Supplementary Note: Sequential Mutations in an Antibody Fv Against the Spiroplasma PTS Cellobiose-Specific IIA Component

The target is the IIA component of the cellobiose-specific PTS system from Spiroplasma, possibly one domain of it: MNKEKLEEISMGLISNSGMAKSSAMMAIQAAKEKKWSEADQLIKEAQESLATAGQIHMEVIAEEAKGNPINFSPLYMHSEDQMITAQLAVEMAVEIIYLHKNK
The starting binder is an Fv, with VH written as HC, VL as LC, and each chain numbered sequentially: VH: EVQLVESGGALVQPGRSLRLSCAASGFTSSSHDSHWVRQAPGKGLEWVSGIIFGGGKTGYADSVKGRFTISRDNAKNSLYLQVNSLRAEDTALYYCVKLVFTFDEETGELLFTTYWGQGTLVTVSS VL: DIVMTQFPLSLPVTPGEPASISCRSSQSVFMFDFGDLLDWYLQKPGQSPQLLIYLASNRASGVPDRFSGSGSGTDFTLKISRVEAEDVGVYYCMQSFKHLTFGQGTRLEIK

Structure prediction before any mutation:
Amino acid sequence: MNKEKLEEISMGLISNSGMAKSSAMMAIQAAKEKKWSEADQLIKEAQESLATAGQIHMEVIAEEAKGNPINFSPLYMHSEDQMITAQLAVEMAVEIIYLHKNK
Amino acid sequence: EVQLVESGGALVQPGRSLRLSCAASGFTSSSHDSHWVRQAPGKGLEWVSGIIFGGGKTGYADSVKGRFTISRDNAKNSLYLQVNSLRAEDTALYYCVKLVFTFDEETGELLFTTYWGQGTLVTVSS
Amino acid sequence: DIVMTQFPLSLPVTPGEPASISCRSSQSVFMFDFGDLLDWYLQKPGQSPQLLIYLASNRASGVPDRFSGSGSGTDFTLKISRVEAEDVGVYYCMQSFKHLTFGQGTRLEIK
Repeated sequence: MNKEKLEEISMGLISNSGMAKSSAMMAIQAAKEKKWSEADQLIKEAQESLATAGQIHMEVIAEEAKGNPINFSPLYMHSEDQMITAQLAVEMAVEIIYLHKNK
Repeated sequence: EVQLVESGGALVQPGRSLRLSCAASGFTSSSHDSHWVRQAPGKGLEWVSGIIFGGGKTGYADSVKGRFTISRDNAKNSLYLQVNSLRAEDTALYYCVKLVFTFDEETGELLFTTYWGQGTLVTVSS
Repeated sequence: DIVMTQFPLSLPVTPGEPASISCRSSQSVFMFDFGDLLDWYLQKPGQSPQLLIYLASNRASGVPDRFSGSGSGTDFTLKISRVEAEDVGVYYCMQSFKHLTFGQGTRLEIK
């Protein structure tokens, strides 16, 4: 995989992870304000961004399975960190919203 | 130097169709969202449609849903807008707009920059 | 859709005096890793919009330092420390977090 393609993949992971994190945090805020429908919609949007990030990430996994592994890239490592932390943030936001709904 | 050049605007009758094009050059990154923004004579700026680089999700303003279709050809660095069933209120200067995500390896910074073309004029008149 | 509300809509200014334009979004435009996806543009008569400020506070290349942007979340401000004749035009704020939406525009005029 060439350097330009890996950078494109990395920026796609970072941007979709950033969207997911932002949507998750806004969803928590909506739940604090008892705006339940808004909170649920924002979680759905966060989950859609994570699904897009997952699809992009699978391109790297498919290339490694073909025997075309990536070269070391701090940008790509950052992109994986952002994707994983975004997944956790969305999962935690769902639980926090649940707690607010059931107080 | 980054350049965006729109084309395909014309004077047409209501109900007709046009295909607008935007040729992009000078980009060092392929990480860019692409949009069409229009400005009716004497009016403000209105987003029409967009396509996101990561995942390719498209969006449309309510006023154009079902009539307009955005597409791109990455091999030609081109963005398109198929504009069907044109109405008088679609009369506007149509701009190509690109949102560019970049990574500066020396500073470690993630940057976000926007570029605009000169526009292509669509006039819908009986 | 994120609604962008801009004020004032008309701004007559004496040359050499400061100017300030406000922009408010209906929801946060903050994107993790990048910041507030809020741009300021100047559209001079007969021209396409020119980028002045990106990410709420960063001056675009070639923009004089008399232009500054500030704010975060939903409330943003463009300031011009000393207005010059070449600053005449319509100023727009734009968010790019979700689609693109624009303020109504502020017409800056020399009085």
All structures and binding outcomes described here come from computational prediction; none has been measured.

Trial 1. The mutations S28F and F30M, both in the first CDR loop of LC, are tested together on the starting design, and predicted affinity falls. The starting design remains the current lead. Phe28 still packs against the target's Met26, as Ser28 does, and residue 30 keeps its backbone hydrogen bond to the target's Ser22. The change appears next door, where LC Phe32 loses its packing on the target's Ser22 and Met25. That lost nonpolar contact may explain the result, though the two mutations cannot be separated.

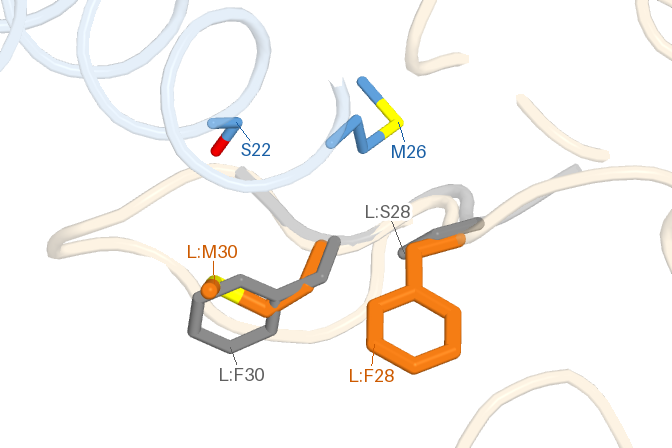
S28F and F30M in LC, with the target's Ser22 and Met26; old side chains are gray, new ones orange and target residues blue. Dashes in these pictures mark polar contacts in a single prediction; the text goes by what most predictions agree on, which may be fewer bonds.

Trial 2. F53Y in the second CDR loop of HC is paired with D33T in the first CDR loop of LC, and the pair is predicted to be strongly damaging. The current lead is unchanged. In it, HC Phe53 packs on the target's Met11 and Gly12, while LC Asp33 touches Ile14 and Gln82 and hydrogen-bonds to His78. The model cannot place the double mutant with confidence, so no new contacts can be read. Threonine lacks aspartate's negative charge, which may weaken the pairing with His78.

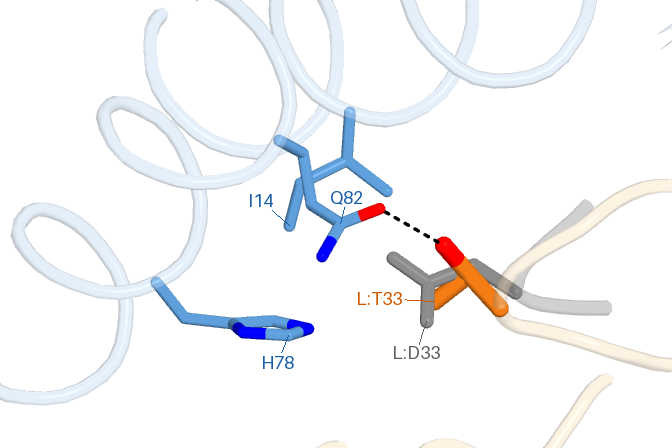
D33T in LC, with the target's Ile14, His78 and Gln82.

Trial 3. G55S in the second CDR loop of HC and M31L in the first CDR loop of LC are combined, and the design ranks better by prediction. It becomes the current lead, so both mutations carry forward. HC residue 55 goes from grazing the target's Thr52 and Ile56 to having no lasting contact. LC Leu31 stays on the target's Gly18 and Met19 but leaves Ser15. Elsewhere, HC Phe53 gains packing on Glu8 and LC Phe34 loses Met11. These exchanges roughly balance, so the contacts do not clearly explain the improvement or show which mutation matters.

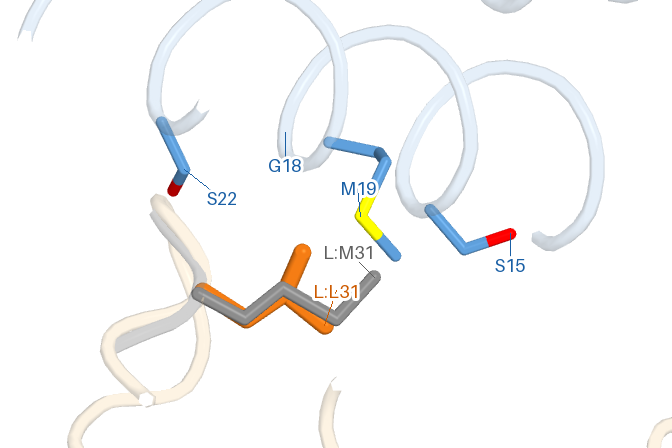
M31L in LC, with the target's Ser15, Gly18, Met19 and Ser22.

Trial 4. F53Y returns in HC, this time with L110F in the third CDR loop of the same chain, and the combination is computed to be unfavorable. The current lead stands. Tyr53 keeps its packing on the target's Glu8 but loses Met11 and Gly12, whereas Phe110 holds the same Met11 and Ile14 that Leu110 does. HC Ser31 also drops Met11, while LC Phe34 picks it up. One plausible reason is that tyrosine's polar hydroxyl suits the nonpolar Met11 less well than plain phenylalanine.

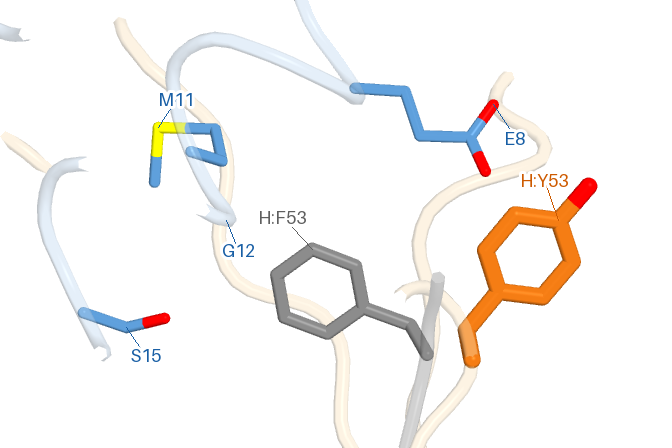
F53Y in HC, with the target's Glu8, Met11, Gly12 and Ser15.

Trial 5. HC F53Y is tested again, now beside S28N in the first CDR loop of LC, and the design ranks worse by prediction; neither mutation is kept. Here Tyr53 makes hydrogen bonds to both the side chain and the backbone of the target's Glu8, and still packs on that residue. It again gives up Met11 and Gly12, as HC Ser31 gives up Met11. LC Asn28 stays on Met26, and LC Phe34 gains Met11. The new polar bonds seem not to repay the lost nonpolar packing, although S28N may also contribute.

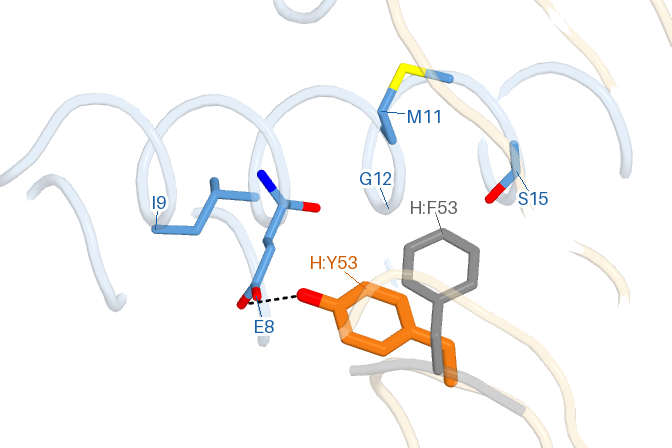
F53Y in HC, with the target's Glu8, Ile9, Met11, Gly12 and Ser15.

Trial 6. L110I in the third CDR loop of HC joins F30L in the first CDR loop of LC, and together they are predicted to impair binding severely. The current lead holds. At the mutated positions nothing visible changes: Ile110 packs on the target's Met11 and Ile14 as Leu110 does, and LC residue 30 keeps its backbone bond to Ser22. The losses lie in neighboring LC residues, with Phe32 leaving Ser22 and Asp33 losing both Ile14 and its hydrogen bond to His78. Loss of that polar bond may account for part of the drop.

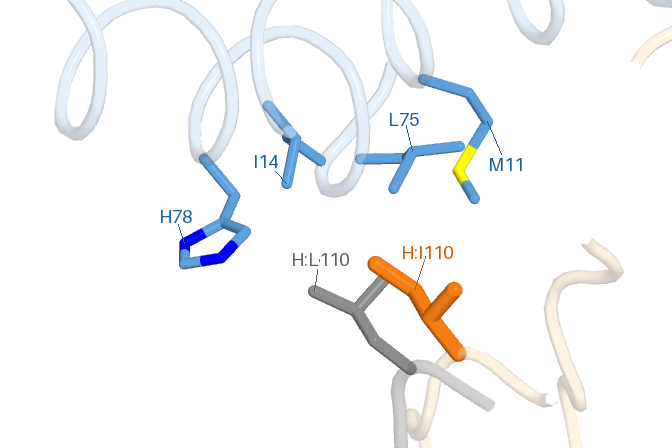
L110I in HC, with the target's Met11, Ile14, Leu75 and His78.

Trial 7. Two HC mutations, S31I in the first CDR loop and L110F in the third, are predicted to be tolerated, leaving affinity about where it was. With no advantage shown, the current lead is retained. Ile31 touches the target's Glu7 and Glu8 as well as the Met11 that Ser31 already contacts. Phe110 keeps Met11 and Ile14, and LC Phe34 gains Met11. The added contacts bring no predicted benefit, perhaps because a nonpolar side chain is a poor partner for two charged glutamates.

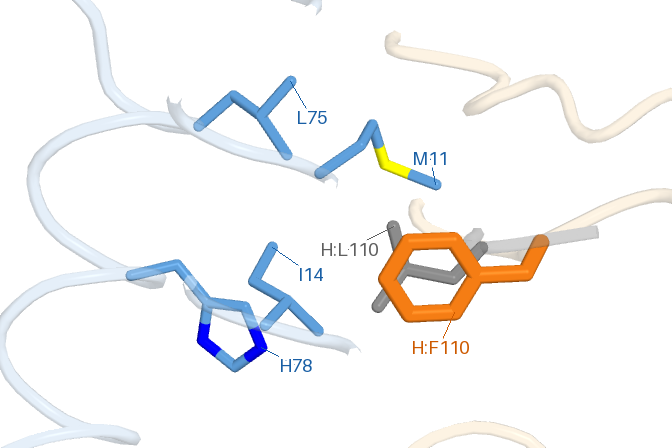
L110F in HC, with the target's Met11, Ile14, Leu75 and His78.

Trial 8. S31K in the first CDR loop of HC is combined with L31V in the first CDR loop of LC, and predicted affinity falls steeply. The current lead is kept. There, HC Ser31 packs on the target's Met11, and LC Leu31 on Gly18 and Met19. The mutant complex is not modelled confidently enough to say what replaces these contacts. A lysine near the target's Glu7 and Glu8 might seem well matched in charge, so charge alone does not explain the result.

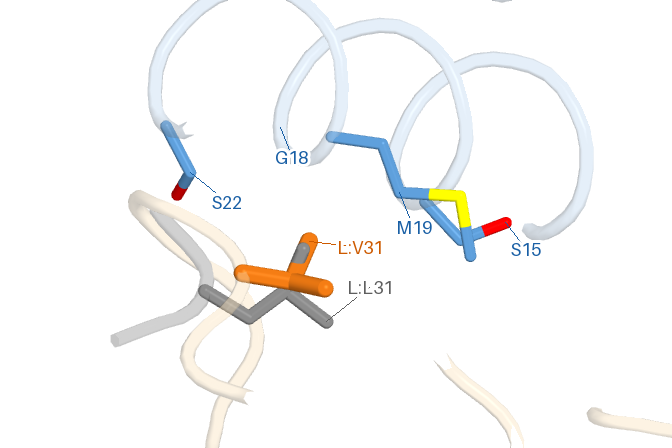
L31V in LC, with the target's Ser15, Gly18, Met19 and Ser22.

Trial 9. F101Y and F103Y, both in the third CDR loop of HC, are computed to be favorable as a pair. The design becomes the current lead, and both tyrosines carry forward. The listed contacts do not change: residue 101 packs on the target's Met11 and Ser15, and residue 103 on Leu75, before and after. Tyrosine retains the aromatic ring and adds a polar hydroxyl, which may suit the mixed polar and nonpolar surroundings. The contacts do not prove this, nor do they divide the credit.

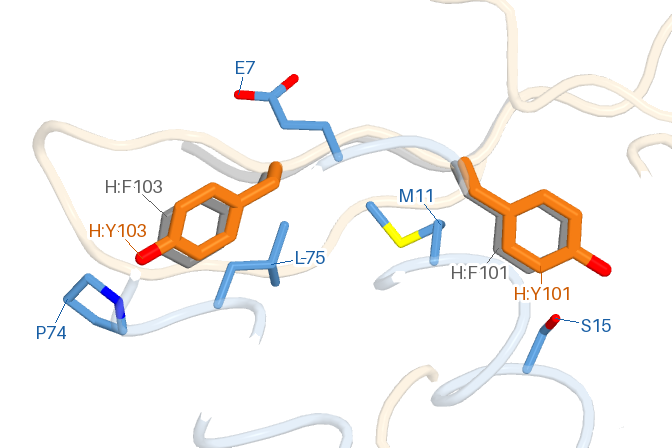
F101Y and F103Y in HC, with the target's Glu7, Met11, Ser15, Pro74 and Leu75.

Trial 10. S31F in the first CDR loop of HC and H99W in the third CDR loop of LC are introduced together, and the design ranks far worse by prediction. The current lead stays in place. Phe31 reaches the target's Glu7, Glu8 and Met11, where Ser31 touches only Met11, but HC Phe53 loses Gly12. LC residue 99 has no lasting target contact as either histidine or tryptophan. The large ring at position 31 may crowd Phe53, though an effect of Trp99 cannot be excluded.

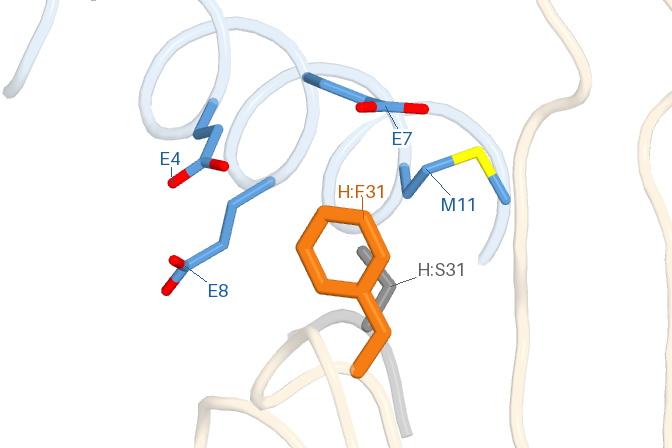
S31F in HC, with the target's Glu4, Glu7, Glu8 and Met11.

Trial 11. G54Y in the second CDR loop of HC accompanies L110F in the third, and the two are predicted to be damaging. Neither enters the current lead. Gly54 only grazes the target's Glu8, while Tyr54 packs on Glu8, Ile9, Ile56 and Glu59 and hydrogen-bonds to Glu59. Phe110 adds Leu75 and His78 to Met11 and Ile14. In exchange, HC Tyr101 loses Met11 and LC Asp33 loses Gln82. The added bulk may disturb contacts that matter more, so a longer contact list is not in itself a gain.

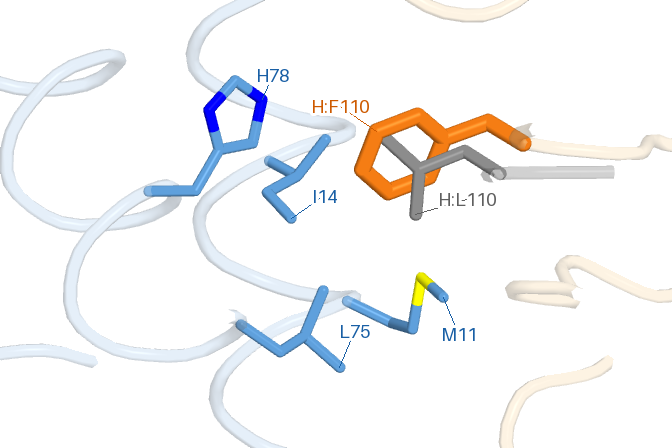
L110F in HC, with the target's Met11, Ile14, Leu75 and His78.

Trial 12. S31G in the first CDR loop of HC is paired with L31I in the first CDR loop of LC, and binding is predicted to suffer badly. The current lead remains. HC Gly31 makes no lasting contact, so the packing of Ser31 on the target's Met11 disappears. LC Ile31 holds Gly18 and Met19 and adds Ser15, which LC Phe34 also gains. Farther off, HC Tyr101 loses Ser15, HC Leu110 loses Ile14 and LC Asp33 loses Gln82. Glycine has no side chain to cover Met11, a likely part of the cause.

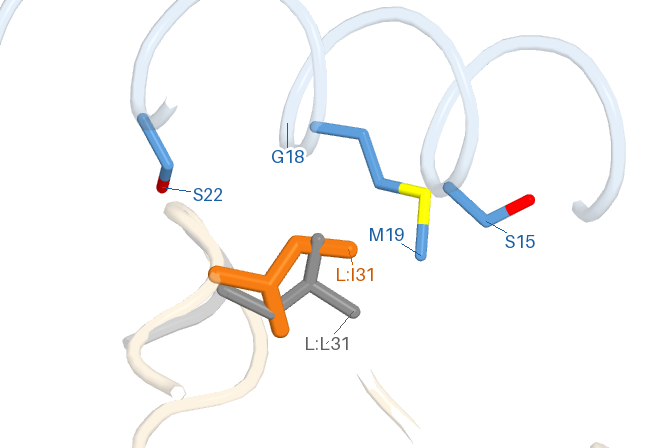
L31I in LC, with the target's Ser15, Gly18, Met19 and Ser22.

Trial 13. S30H in the first CDR loop of HC and Y101I in the third are computed to be highly unfavorable together, and the current lead does not change. Ser30 hydrogen-bonds to the target's Glu8, whereas His30 merely brushes it. Ile101 still packs on Met11 but loses the Ser15 contact made by Tyr101, and HC Phe53 loses Glu8. Isoleucine has neither an aromatic ring nor a hydroxyl, which may make it a weaker fit here; the share due to His30 is unknown.

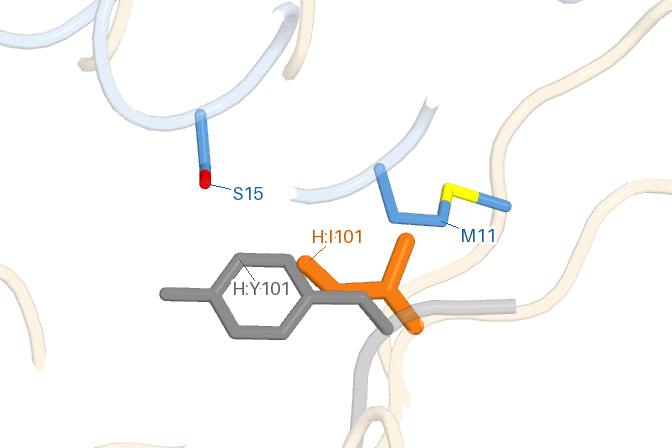
Y101I in HC, with the target's Met11 and Ser15.

Trial 14. F53I in the second CDR loop of HC is tried with F30H in the first CDR loop of LC, and predicted affinity drops by a large margin. The current lead is retained. Phe53 packs on the target's Glu8, Met11 and Gly12, but Ile53 keeps only Met11. LC His30 preserves the backbone hydrogen bond to Ser22, and LC Asp33 loses its packing on His78. The smaller isoleucine probably covers less of the target than the phenylalanine ring, although F30H may add to the loss.

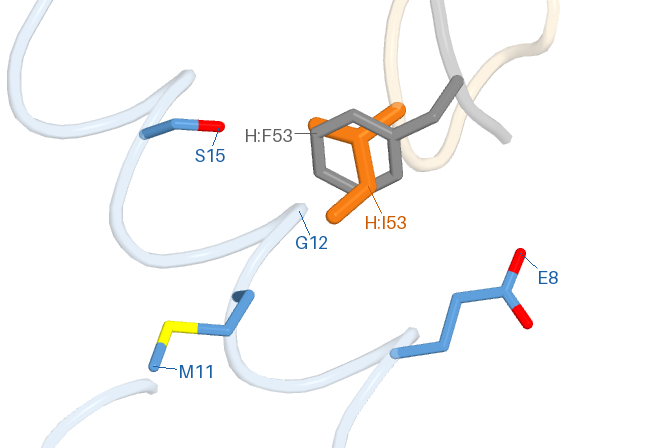
F53I in HC, with the target's Glu8, Met11, Gly12 and Ser15.

Trial 15. Y103N in the third CDR loop of HC is combined with L31I in the first CDR loop of LC, and the pair is predicted to be severely damaging. Both are set aside. In the current lead, HC Tyr103 packs on the target's Leu75, and LC Leu31 on Gly18 and Met19. No trustworthy placement emerges for the mutant, so its contacts stay unknown. Asparagine is polar and has no ring to lay against Leu75, which may be one reason.

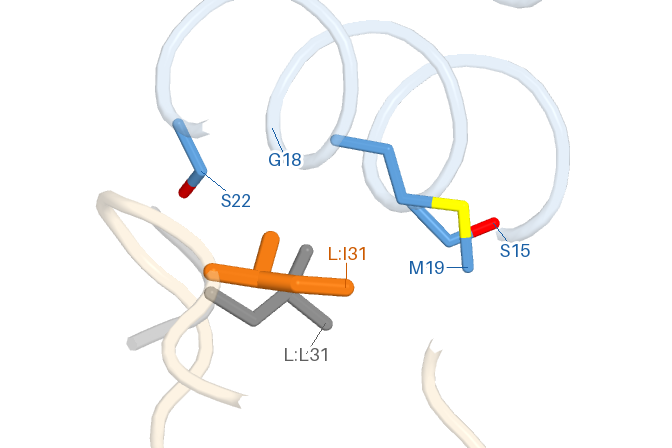
L31I in LC, with the target's Ser15, Gly18, Met19 and Ser22.

Trial 16. F32Y and F34E, both in the first CDR loop of LC, are tested together and are predicted to impair binding greatly. The current lead is unchanged. Its Phe32 packs on the target's Gly18, Lys21, Ser22 and Met25 and makes a backbone hydrogen bond to Ser22, while its Phe34 packs on Met11 and Ile14. The mutant again lacks a reliable modelled position. A negative charge facing nonpolar Met11 and Ile14 is a likely problem, but the effect of F32Y is not isolated.

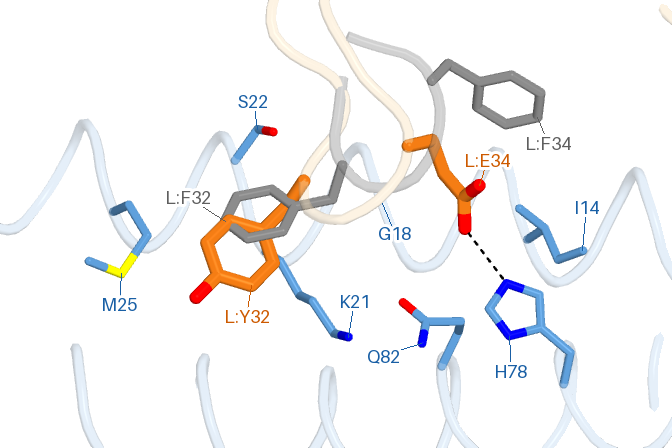
F32Y and F34E in LC, with the target's Ile14, Gly18, Lys21, Ser22, Met25, His78 and Gln82.

The overall best design is the one from trial 9, which carries G55S, F101Y and F103Y in HC and M31L in LC, and is predicted to bind far better than the starting design: VH: EVQLVESGGALVQPGRSLRLSCAASGFTSSSHDSHWVRQAPGKGLEWVSGIIFGSGKTGYADSVKGRFTISRDNAKNSLYLQVNSLRAEDTALYYCVKLVYTYDEETGELLFTTYWGQGTLVTVSS VL: DIVMTQFPLSLPVTPGEPASISCRSSQSVFLFDFGDLLDWYLQKPGQSPQLLIYLASNRASGVPDRFSGSGSGTDFTLKISRVEAEDVGVYYCMQSFKHLTFGQGTRLEIK

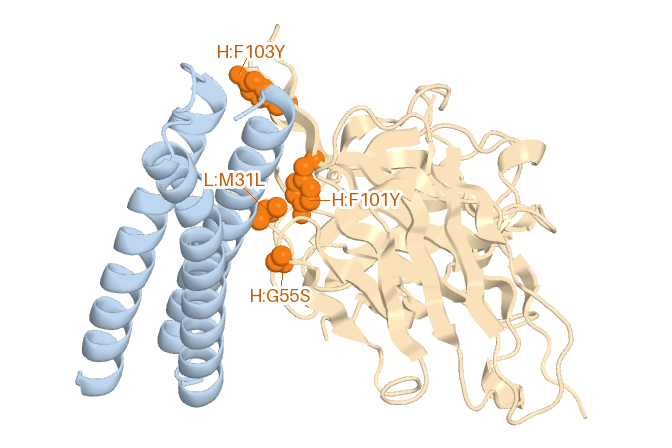
The whole final complex, with the target pale blue, the binder pale orange and the side chains that differ from the start shown as orange spheres.

What this target wants from a binder, as far as the predictions go, is a largely nonpolar, aromatic surface against its helices, with a few well-placed polar contacts. On HC, they favor phenylalanine at position 53 over tyrosine or isoleucine, packed on the target's Glu8, Met11 and Gly12. They favor tyrosine at 101 and 103, near Met11, Ser15 and Leu75, though that pair is tested only together. Small Ser31 is a sound default: isoleucine is tolerated, while designs with lysine, phenylalanine or glycine there fare much worse. Leu110 covers Met11 and Ile14, and no replacement improves on it.

On LC, Phe32 and Phe34 supply nonpolar cover over Met25, Met11 and Ile14, and Leu31 sits on Gly18 and Met19. Asp33 pairs with His78 and is best kept acidic. Phe97, on Met19, Ser22 and Met26, and the salt bridges from LC Lys98 to Glu45 and HC Glu105 to Lys3 also support the modelled interface, but are never varied.

The predictions advise against placing charge on the nonpolar patch, shrinking the aromatic residues that cover it, or adding bulk merely to collect contacts. Because every trial changes two positions at once, each of these preferences remains provisional.